Design review of a minibinder against a bacterial PPC domain-containing protein

The target is a bacterial PPC domain-containing protein, with the sequence: MEHYLDAPSGTYLLVLRKGEELIEQLAGFAAAERMQGAWVDIVGGASAVTLGYYDPSAREYQWQEFTEPLEIVGARGDLAIIDGRPAWHIHGTFSRADYSVLGGHVKACTIGLTGEVLLTPRQRPLTRVYDEETGLKLLAQP

The starting binder, a 76-residue minibinder, is: SKDMSDEEVAKLLEEEYGKMSEKEKKEAREYLELNFDVKKLTKKRVIELAKDHGSPEFIMYLAQAYPALKNGKPIV

Structure prediction before any mutation:
């Protein structure tokens, strides 16, 4: 993965290559830059994706893997601190060759051609804490 | 650093794992489970990540993954 700082805006362009895993690369970059909050917006092409749907009744994720060429129509989300550790929360929309669309919580996304990421660091940390009502770790501000 | 061979990085990860306490191993596993699809993580990917993002803390997290992956096993 390559990265480019736009110093005037304080934002990064990240460029992922074929075969790189999106969430792994974002995790490594956030750790190297010591980020405790950020936003990302992502376009590109994938060769595989693992998508999740959270069932609020069961309080469980349903996971499905798709291994095929996909357009990353858009993926976006935040970096926040969970129990003292940074973690990414990303949702995405993916188009198949027939233009049908898949979407959900992105657990993994293998880049198929290129991935282009706008990353906006946040000066103040973001945090997530367990929410009893939903069973999820939700954004909370100091 | 960025000019390290795969074999040099692998040795670094093994050495780092050998220094880790049981508390650090647990913390590193929790980080990996939070941030990675650990069942799909590979030895090759861990080495590439260490080359690309080789901060001391991230190297420690990756080092927890390395012994299982070196033996062709998933991280569990």
């Amino acid at each position: 993965m390559e990265h480019y700082l736009d110093a005037p805006s304080g934002t990064y362009l990240l460029v992922l290559r074929k075969g790189e895993e999106l969430i792994e690369q974002l995790a490594g970059f956030a750790a190297a830059e010591r980020m405790q909050g950020a936003w990302v917006d992502i376009v590109g092409g994938a060769s595989a994706v693992t998508l999740g749907y959270y069932d609020p009744s069961a309080r469980e994720y349903q996971w499905q893997e798709f291994t095929e060429p996909l357009e990353i129509v858009g993926a976006r989300g935040d970096l926040a601190i969970i129990d003292g550790r940074p973690a990414w929360h990303i949702h995405g929309t993916f188009s198949r060759a027939d233009y049908s669309v898949l979407g959900g919580h992105v657990k993994a996304c293998t880049i198929g051609l290129t991935g282009e990421v706008l990353l906006t660091p946040r000066q103040r940390p973001l945090t997530r804490v367990y929410d009893e009502e939903t069973g999820l770790k939700l954004l909370a501000q100091p | 650093s960025k000019d390290m061979s795969d074999e040099e990085v692998a040795k670094l990860l093994e050495e780092e794992y050998g220094k880790m306490s049981e508390k650090e191993k647990k913390e590193a596993r929790e980080y990996l489970e939070l941030n990675f699809d650990v069942k799909k993580l590979t030895k090759k990917r861990v080495i590439e990540l260490a080359k690309d993002h080789g901060s001391p803390e991230f190297i420690m997290y990756l080092a927890q993954a390395y012994p299982a992956l070196k033996n062709g096993k998933p991280i569990v």

All structures and outcomes here are computed predictions, not measurements, and real binding may differ.

Step 1 changes binder Glu27 to Ile and Arg45 to Thr, and the binder is expected to bind less tightly than the starting design. Glu27, in helix 2, only grazes target Arg85, while Arg45, in helix 3, forms a salt bridge with target Glu24. The variant cannot be placed reliably on the target. Losing the bridge is a plausible cause, but the two changes are not separated. The starting design remains the reference, the best design so far, on which each step builds.

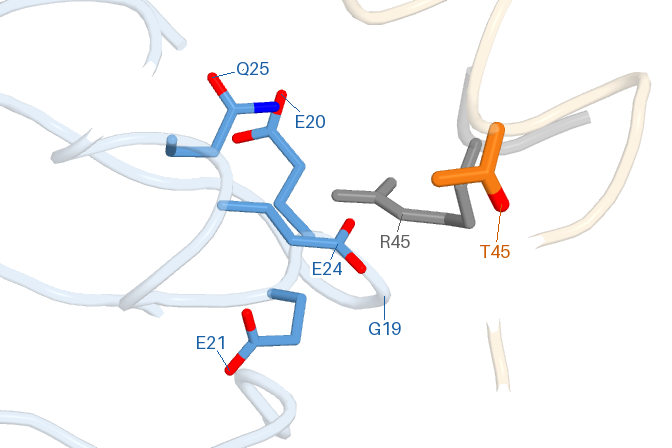
Binder Arg45 to Thr near target Glu20, Glu21 and Glu24, with the old side chain gray, the new one orange and target residues blue. The close-ups each come from a single predicted structure, whose polar contacts are dashed; the text counts only contacts that most of the models share.

In step 2, the variant with binder Tyr31 to Gln and His53 to Arg loses much of its predicted affinity. In the reference, Tyr31 in helix 2 rests on target Arg85 and Pro86, and loop residue His53 hydrogen-bonds to target Gln25 and lies against Gly28 and Phe29. Both rings give way to flexible polar chains, which may cover these surfaces poorly, and no dependable binding arrangement emerges.

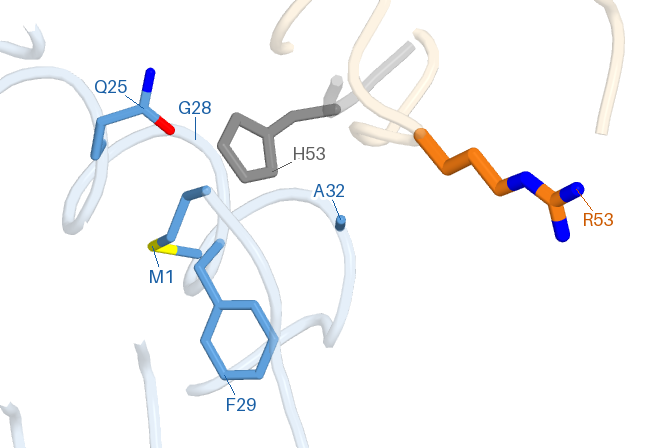
Binder His53 to Arg, laid onto the earlier design's pose, near target Gln25, Gly28 and Phe29.

In step 3, binder Leu34 to Ala appears in the model to leave the design worse at binding the target. Leu34 reaches from helix 2 to Ile82 and Ala87 on the target's strands. The variant's placement is uncertain, but alanine is probably too short to cover this nonpolar patch.

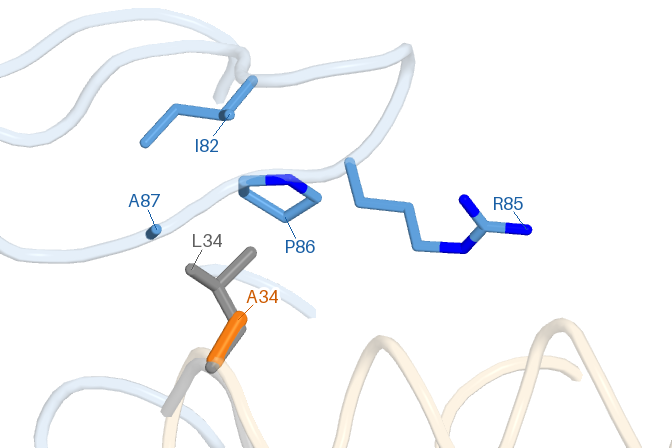
Binder Leu34 to Ala beside target Ile82 and Ala87.

Step 4 evaluates binder Phe36 to Leu with Leu41 to Phe, and the result is predicted to bind far more loosely than the reference. Both sit in the loop after helix 2, where Phe36 leans on target Glu24 and Ala27 and Leu41 just reaches Glu24. The model finds no convincing fit for the variant. Removing one ring may cost packing, or adding the other may crowd the loop.

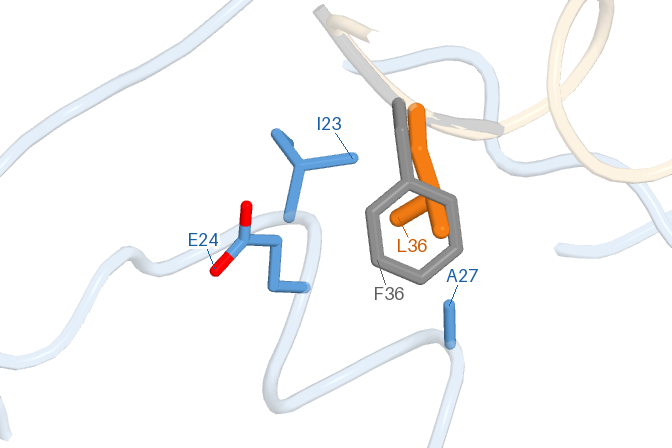
Binder Phe36 to Leu near target Ile23, Glu24 and Ala27.

With His53 to Phe in step 5, the binder is expected to grip the target better. This loop position gives up its hydrogen bond to target Gln25 but now lies against that residue, keeps Gly28 and Phe29, and adds Met1 and Ala32. A nonpolar ring seems to suit this largely nonpolar surface well enough to outweigh the lost bond. Phe53 is carried into the reference.

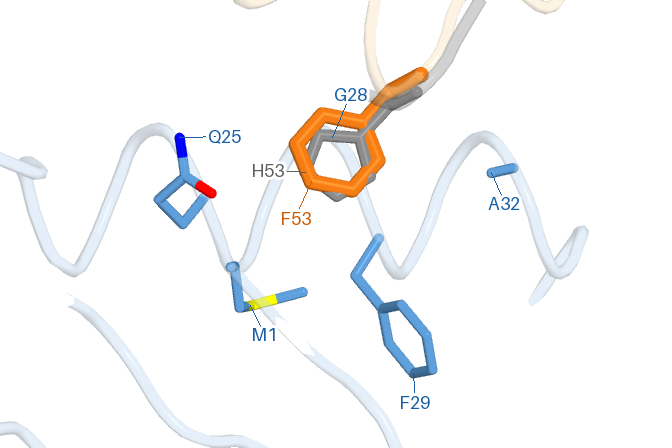
Binder His53 to Phe among target Met1, Gln25, Gly28, Phe29 and Ala32.

Step 6 tries binder Leu34 to Trp and Asp52 to Lys, and the predicted verdict is a gain. Trp34 covers target Ile82 and Ala87 as leucine does, with a broader surface. In helix 3, Asp52 has no steady contact in the reference, whereas Lys52 forms a salt bridge with target Glu20, hydrogen-bonds to Gln25 and lies along Met1. Elsewhere, binder Glu27 gains a backbone hydrogen bond with target Arg85, binder Glu30 nears the like charge of target Asp83, and binder Asn35 leaves target Ala87. Either the larger ring or the better charge match could explain the gain, and both changes are kept.

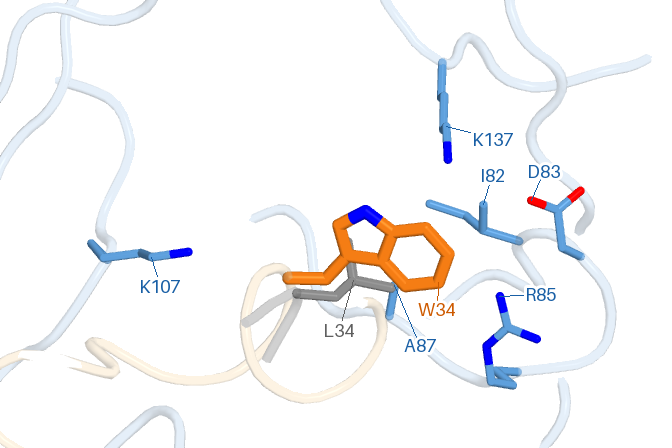
Binder Leu34 to Trp near target Ile82, Ala87, Lys107 and Lys137.

With Tyr61 to Phe in step 7, the binder is expected to bind much less tightly. Either ring, projecting from helix 4, rests against target Arg85. However, that arginine loses its salt bridge with binder Glu30 and its backbone hydrogen bond with binder Glu27, while binder Asn35 regains target Ala87. The hydroxyl may help organize the polar contacts around the arginine, and Tyr61 stays.

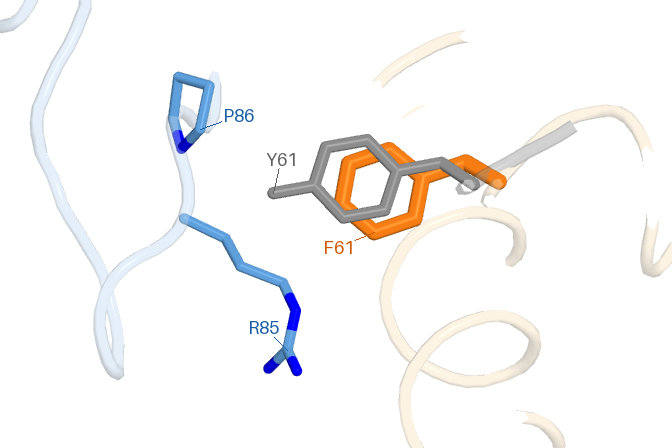
Binder Tyr61 to Phe beside target Arg85 and Pro86.

In step 8, the variant with binder Asp3 to Gly and Gly54 to Val gains predicted affinity. Both are loop positions without steady target contacts in the reference. Gly3 still has none, Val54 brushes target Ala32, and neighboring binder Ser55 settles against target Ala31. Valine may steady its loop, though neither change is tested alone. Both join the reference.

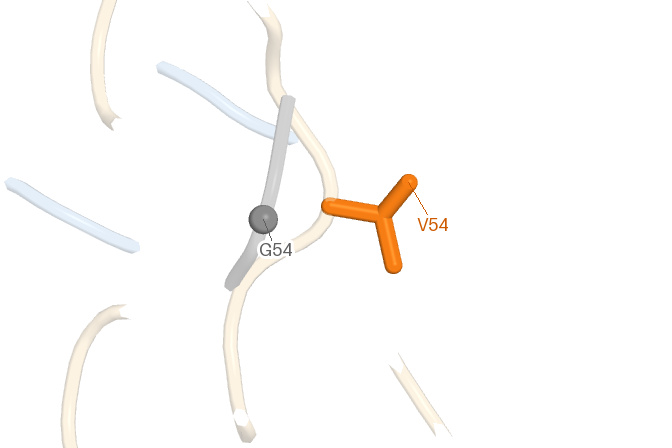
Binder Gly54 to Val, with no target residue near enough to be drawn.

In step 9, binder Ser55 to Pro appears in the model to leave the design far worse at binding the target. Ser55 sits against target Ala31, while the proline variant has no trustworthy placement. Proline restricts the backbone and removes an amide hydrogen, which may distort the loop leading into helix 4.

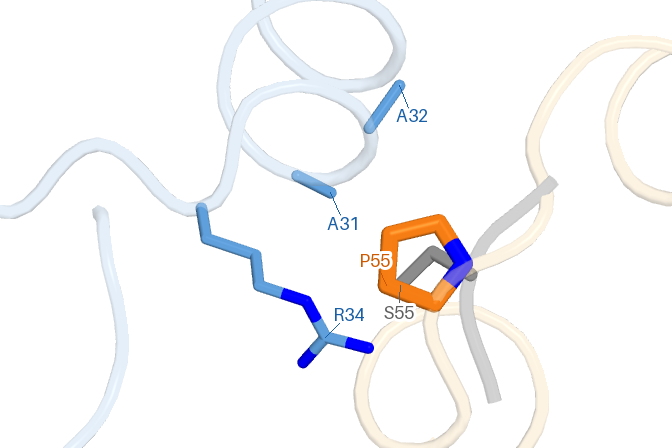
Binder Ser55 to Pro near target Ala31, Ala32 and Arg34.

Step 10 evaluates binder Gln64 to Tyr, and the result is predicted to bind more tightly than the reference. Neither side chain at this helix 4 position holds a contact with the target, and binder Glu27 loses its backbone hydrogen bond with target Arg85. The contacts do not explain the improvement. Tyr64 is carried forward.

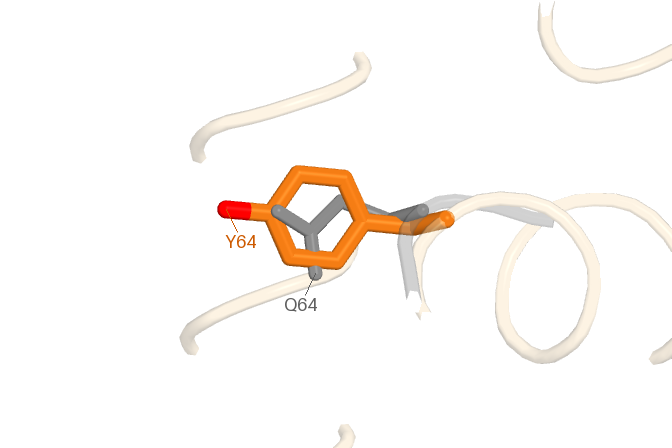
Binder Gln64 to Tyr, with no target residue close enough to show.

With Leu41 to Lys in step 11, the binder is expected to grip the target far worse. Where leucine only skims target Glu24, lysine lies against it and forms salt bridges with both Glu21 and Glu24. Binder Arg45 also gains a hydrogen bond to the backbone of target Gly19, but binder Phe36 comes away from target Ala27. Leucine may support the loop that positions Phe36, a role the added charge pairs do not seem to replace.

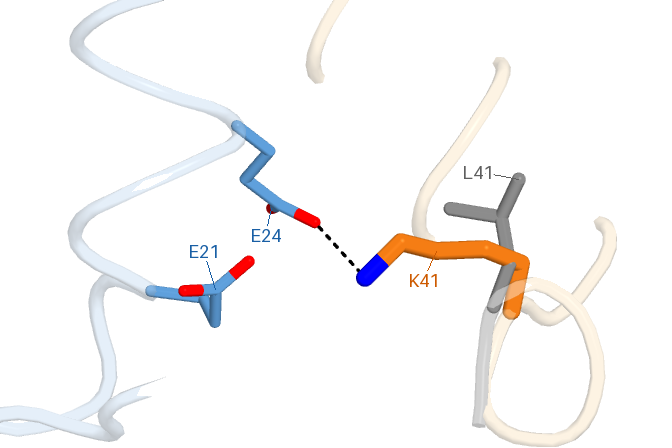
Binder Leu41 to Lys beside target Glu21 and Glu24.

Step 12 tries binder Glu33 to Ala and Ser55 to Lys, and the predicted verdict is a large loss. Position 33, in helix 2, keeps its backbone hydrogen bond to target Lys107. Lys55 still meets target Ala31 but also presses against Arg34, bringing two positive charges together. Binder Phe36 loses target Ala27, and binder Phe53 loses target Ala32. Repulsion may shift the binder along the target helix, although Ala33 could also contribute.

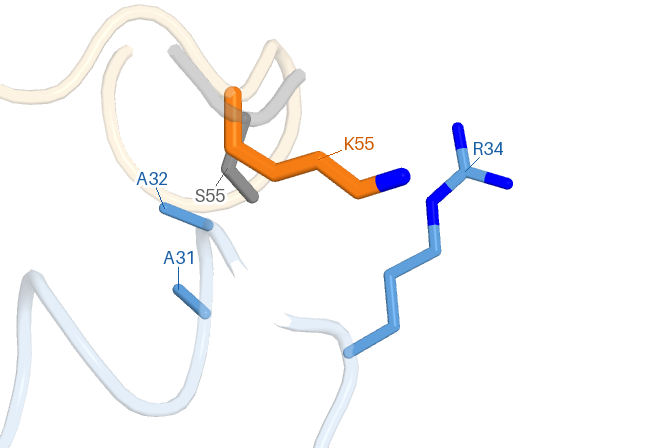
Binder Ser55 to Lys near target Ala31, Ala32 and Arg34.

With Trp34 to Tyr in step 13, the binder is expected to bind about as tightly as the reference. Tyrosine keeps the contacts with target Ile82 and Ala87 and the backbone hydrogen bond to Lys107, but lacks tryptophan's contact with Lys137 and its hydrogen bond to the Trp88 backbone. Binder Phe36 and Arg45 gain packing against target Ile23 and Glu24, respectively, while binder Lys52 loses a hydrogen bond to the backbone of target Met1. Covering the nonpolar patch seems to matter more than which ring does it. The reference keeps Trp34.

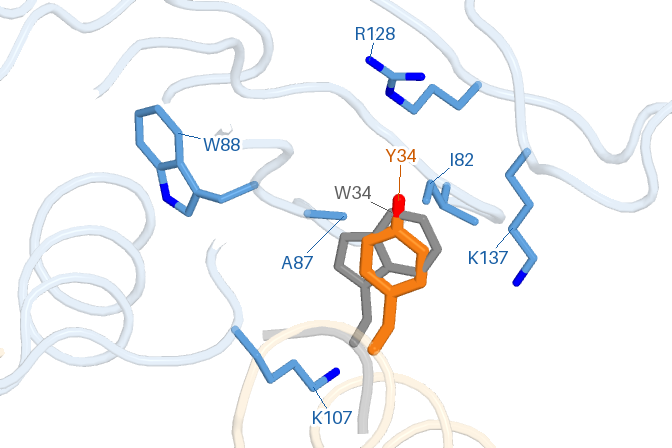
Binder Trp34 to Tyr near target Ile82, Ala87, Trp88, Lys107 and Lys137.

In step 14, the variant with binder Phe53 to His and Val54 to Leu loses a great deal of predicted affinity. Histidine hydrogen-bonds to target Gln25 and the Phe29 backbone but no longer reaches Met1 or Ala32. Leu54, like valine, makes only glancing contact with target Ala32. Binder Phe36 loses target Ala27, and binder Lys52 loses its bond to target Gln25. This agrees with the preference for phenylalanine in step 5, though Leu54 may add to the loss.

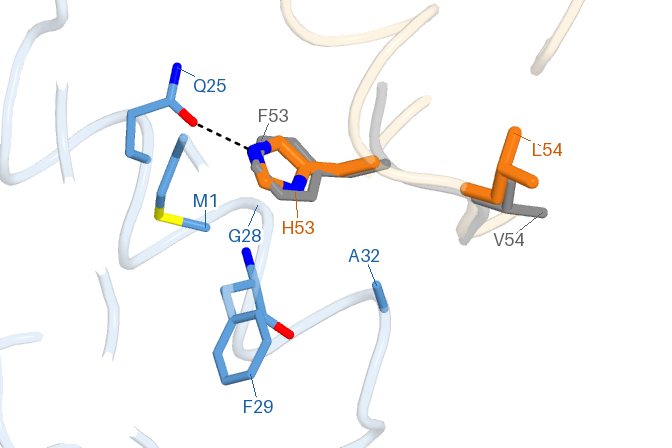
Binder Phe53 to His and Val54 to Leu near target Met1, Gln25, Phe29 and Ala32.

In step 15, binder Leu49 to Ala appears in the model to leave the design worse at binding the target. Leu49 in helix 3 rests on target Glu24, whereas alanine holds no contact. Binder Asn35 and Arg45 pick up target Ala27 and Glu21, respectively, but binder Phe36 loses target Ala27 and binder Trp34 loses its backbone bond to target Lys107. Leucine's bulk probably helps seat the surrounding interface.

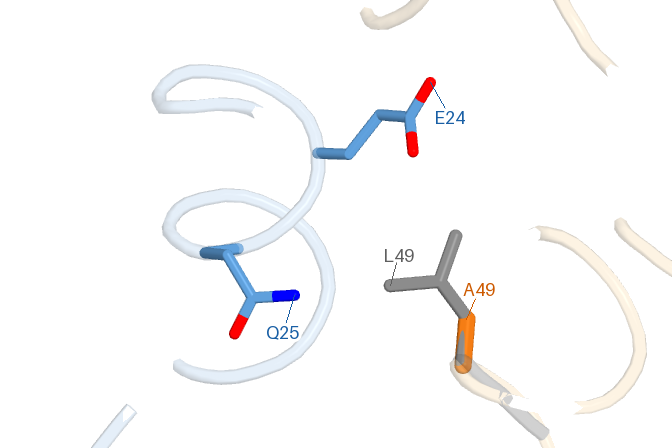
Binder Leu49 to Ala beside target Glu24 and Gln25.

Step 16 evaluates binder Phe53 to Met, and the result is predicted to bind far more loosely than the reference. Phe53 spans target Met1, Gln25, Gly28, Phe29 and Ala32, while the methionine variant cannot be positioned with any certainty. Being nonpolar is apparently not enough, and a flat, rigid ring may fit best over target Gly28, which has no side chain.

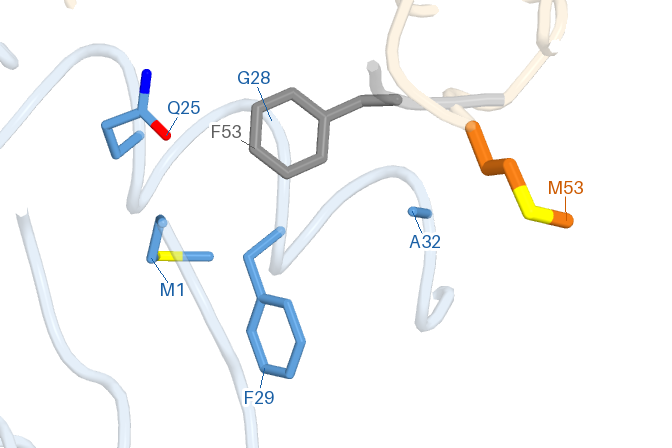
Binder Phe53 to Met, laid onto the earlier design's pose, near target Met1, Gly28, Phe29 and Ala32.

With Phe36 to Tyr and Asp37 to Ser in step 17, the binder is expected to grip the target far worse. In the reference loop, Phe36 lies against target Glu24 and Ala27, while Asp37 hydrogen-bonds to target Thr50 and contacts Lys107 and Ala108, despite the nearby like charge of Glu65. The variant yields no reliable complex. The added hydroxyl may lack room, or serine may fail to replace aspartate's contacts. Neither change is kept.

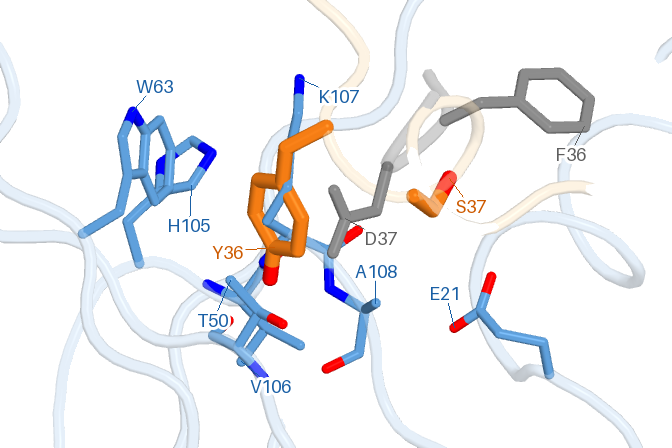
Binder Phe36 to Tyr and Asp37 to Ser, laid onto the earlier design's pose, near target Thr50, Lys107 and Ala108.

The best design overall is the reference set in step 10, carrying Asp3 to Gly, Leu34 to Trp, Asp52 to Lys, His53 to Phe, Gly54 to Val and Gln64 to Tyr. It is predicted to bind far better than the starting design, and its interface is modelled with confidence.

Its sequence is: SKGMSDEEVAKLLEEEYGKMSEKEKKEAREYLEWNFDVKKLTKKRVIELAKKFVSPEFIMYLAYAYPALKNGKPIV

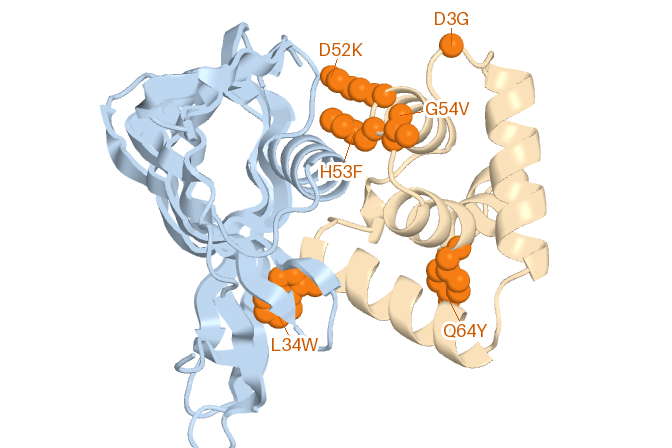
The whole final complex, with the target pale blue, the binder pale orange and side chains that differ from the start as orange spheres.

The predictions favor a binder with aromatic rings on two target surfaces. Over the helix around target Gly28, the clearest preference is for binder Phe53, ahead of histidine or methionine, with binder Phe36, Leu49 and the untested Phe58 covering more of that helix. Over target Ile82 and Ala87, binder position 34 does best with a large side chain, and tryptophan and tyrosine serve about equally.

Around these rings, the favored design matches charges. Binder Arg45 and Lys52 pair with target Glu24 and Glu20, binder Lys40 with target Glu65, and binder Glu27 and Glu30 with target Arg85, though no change isolates any of these pairs. The predictions also favor keeping binder Tyr61 with its hydroxyl, Leu41, Ser55 and, less certainly, Asp37. Binder Tyr64 and the pair Gly3 and Val54 help with little or no direct contact.

In the binder, the predictions argue against alanine at 34 or 49, proline at 55, lysine at 41 and probably a positive charge at 55, next to target Arg34. Every variant seen to lose the contact between binder Phe36 and target Ala27 fares worse, even one that gains salt bridges, so preserving that packing looks more valuable than adding charge pairs.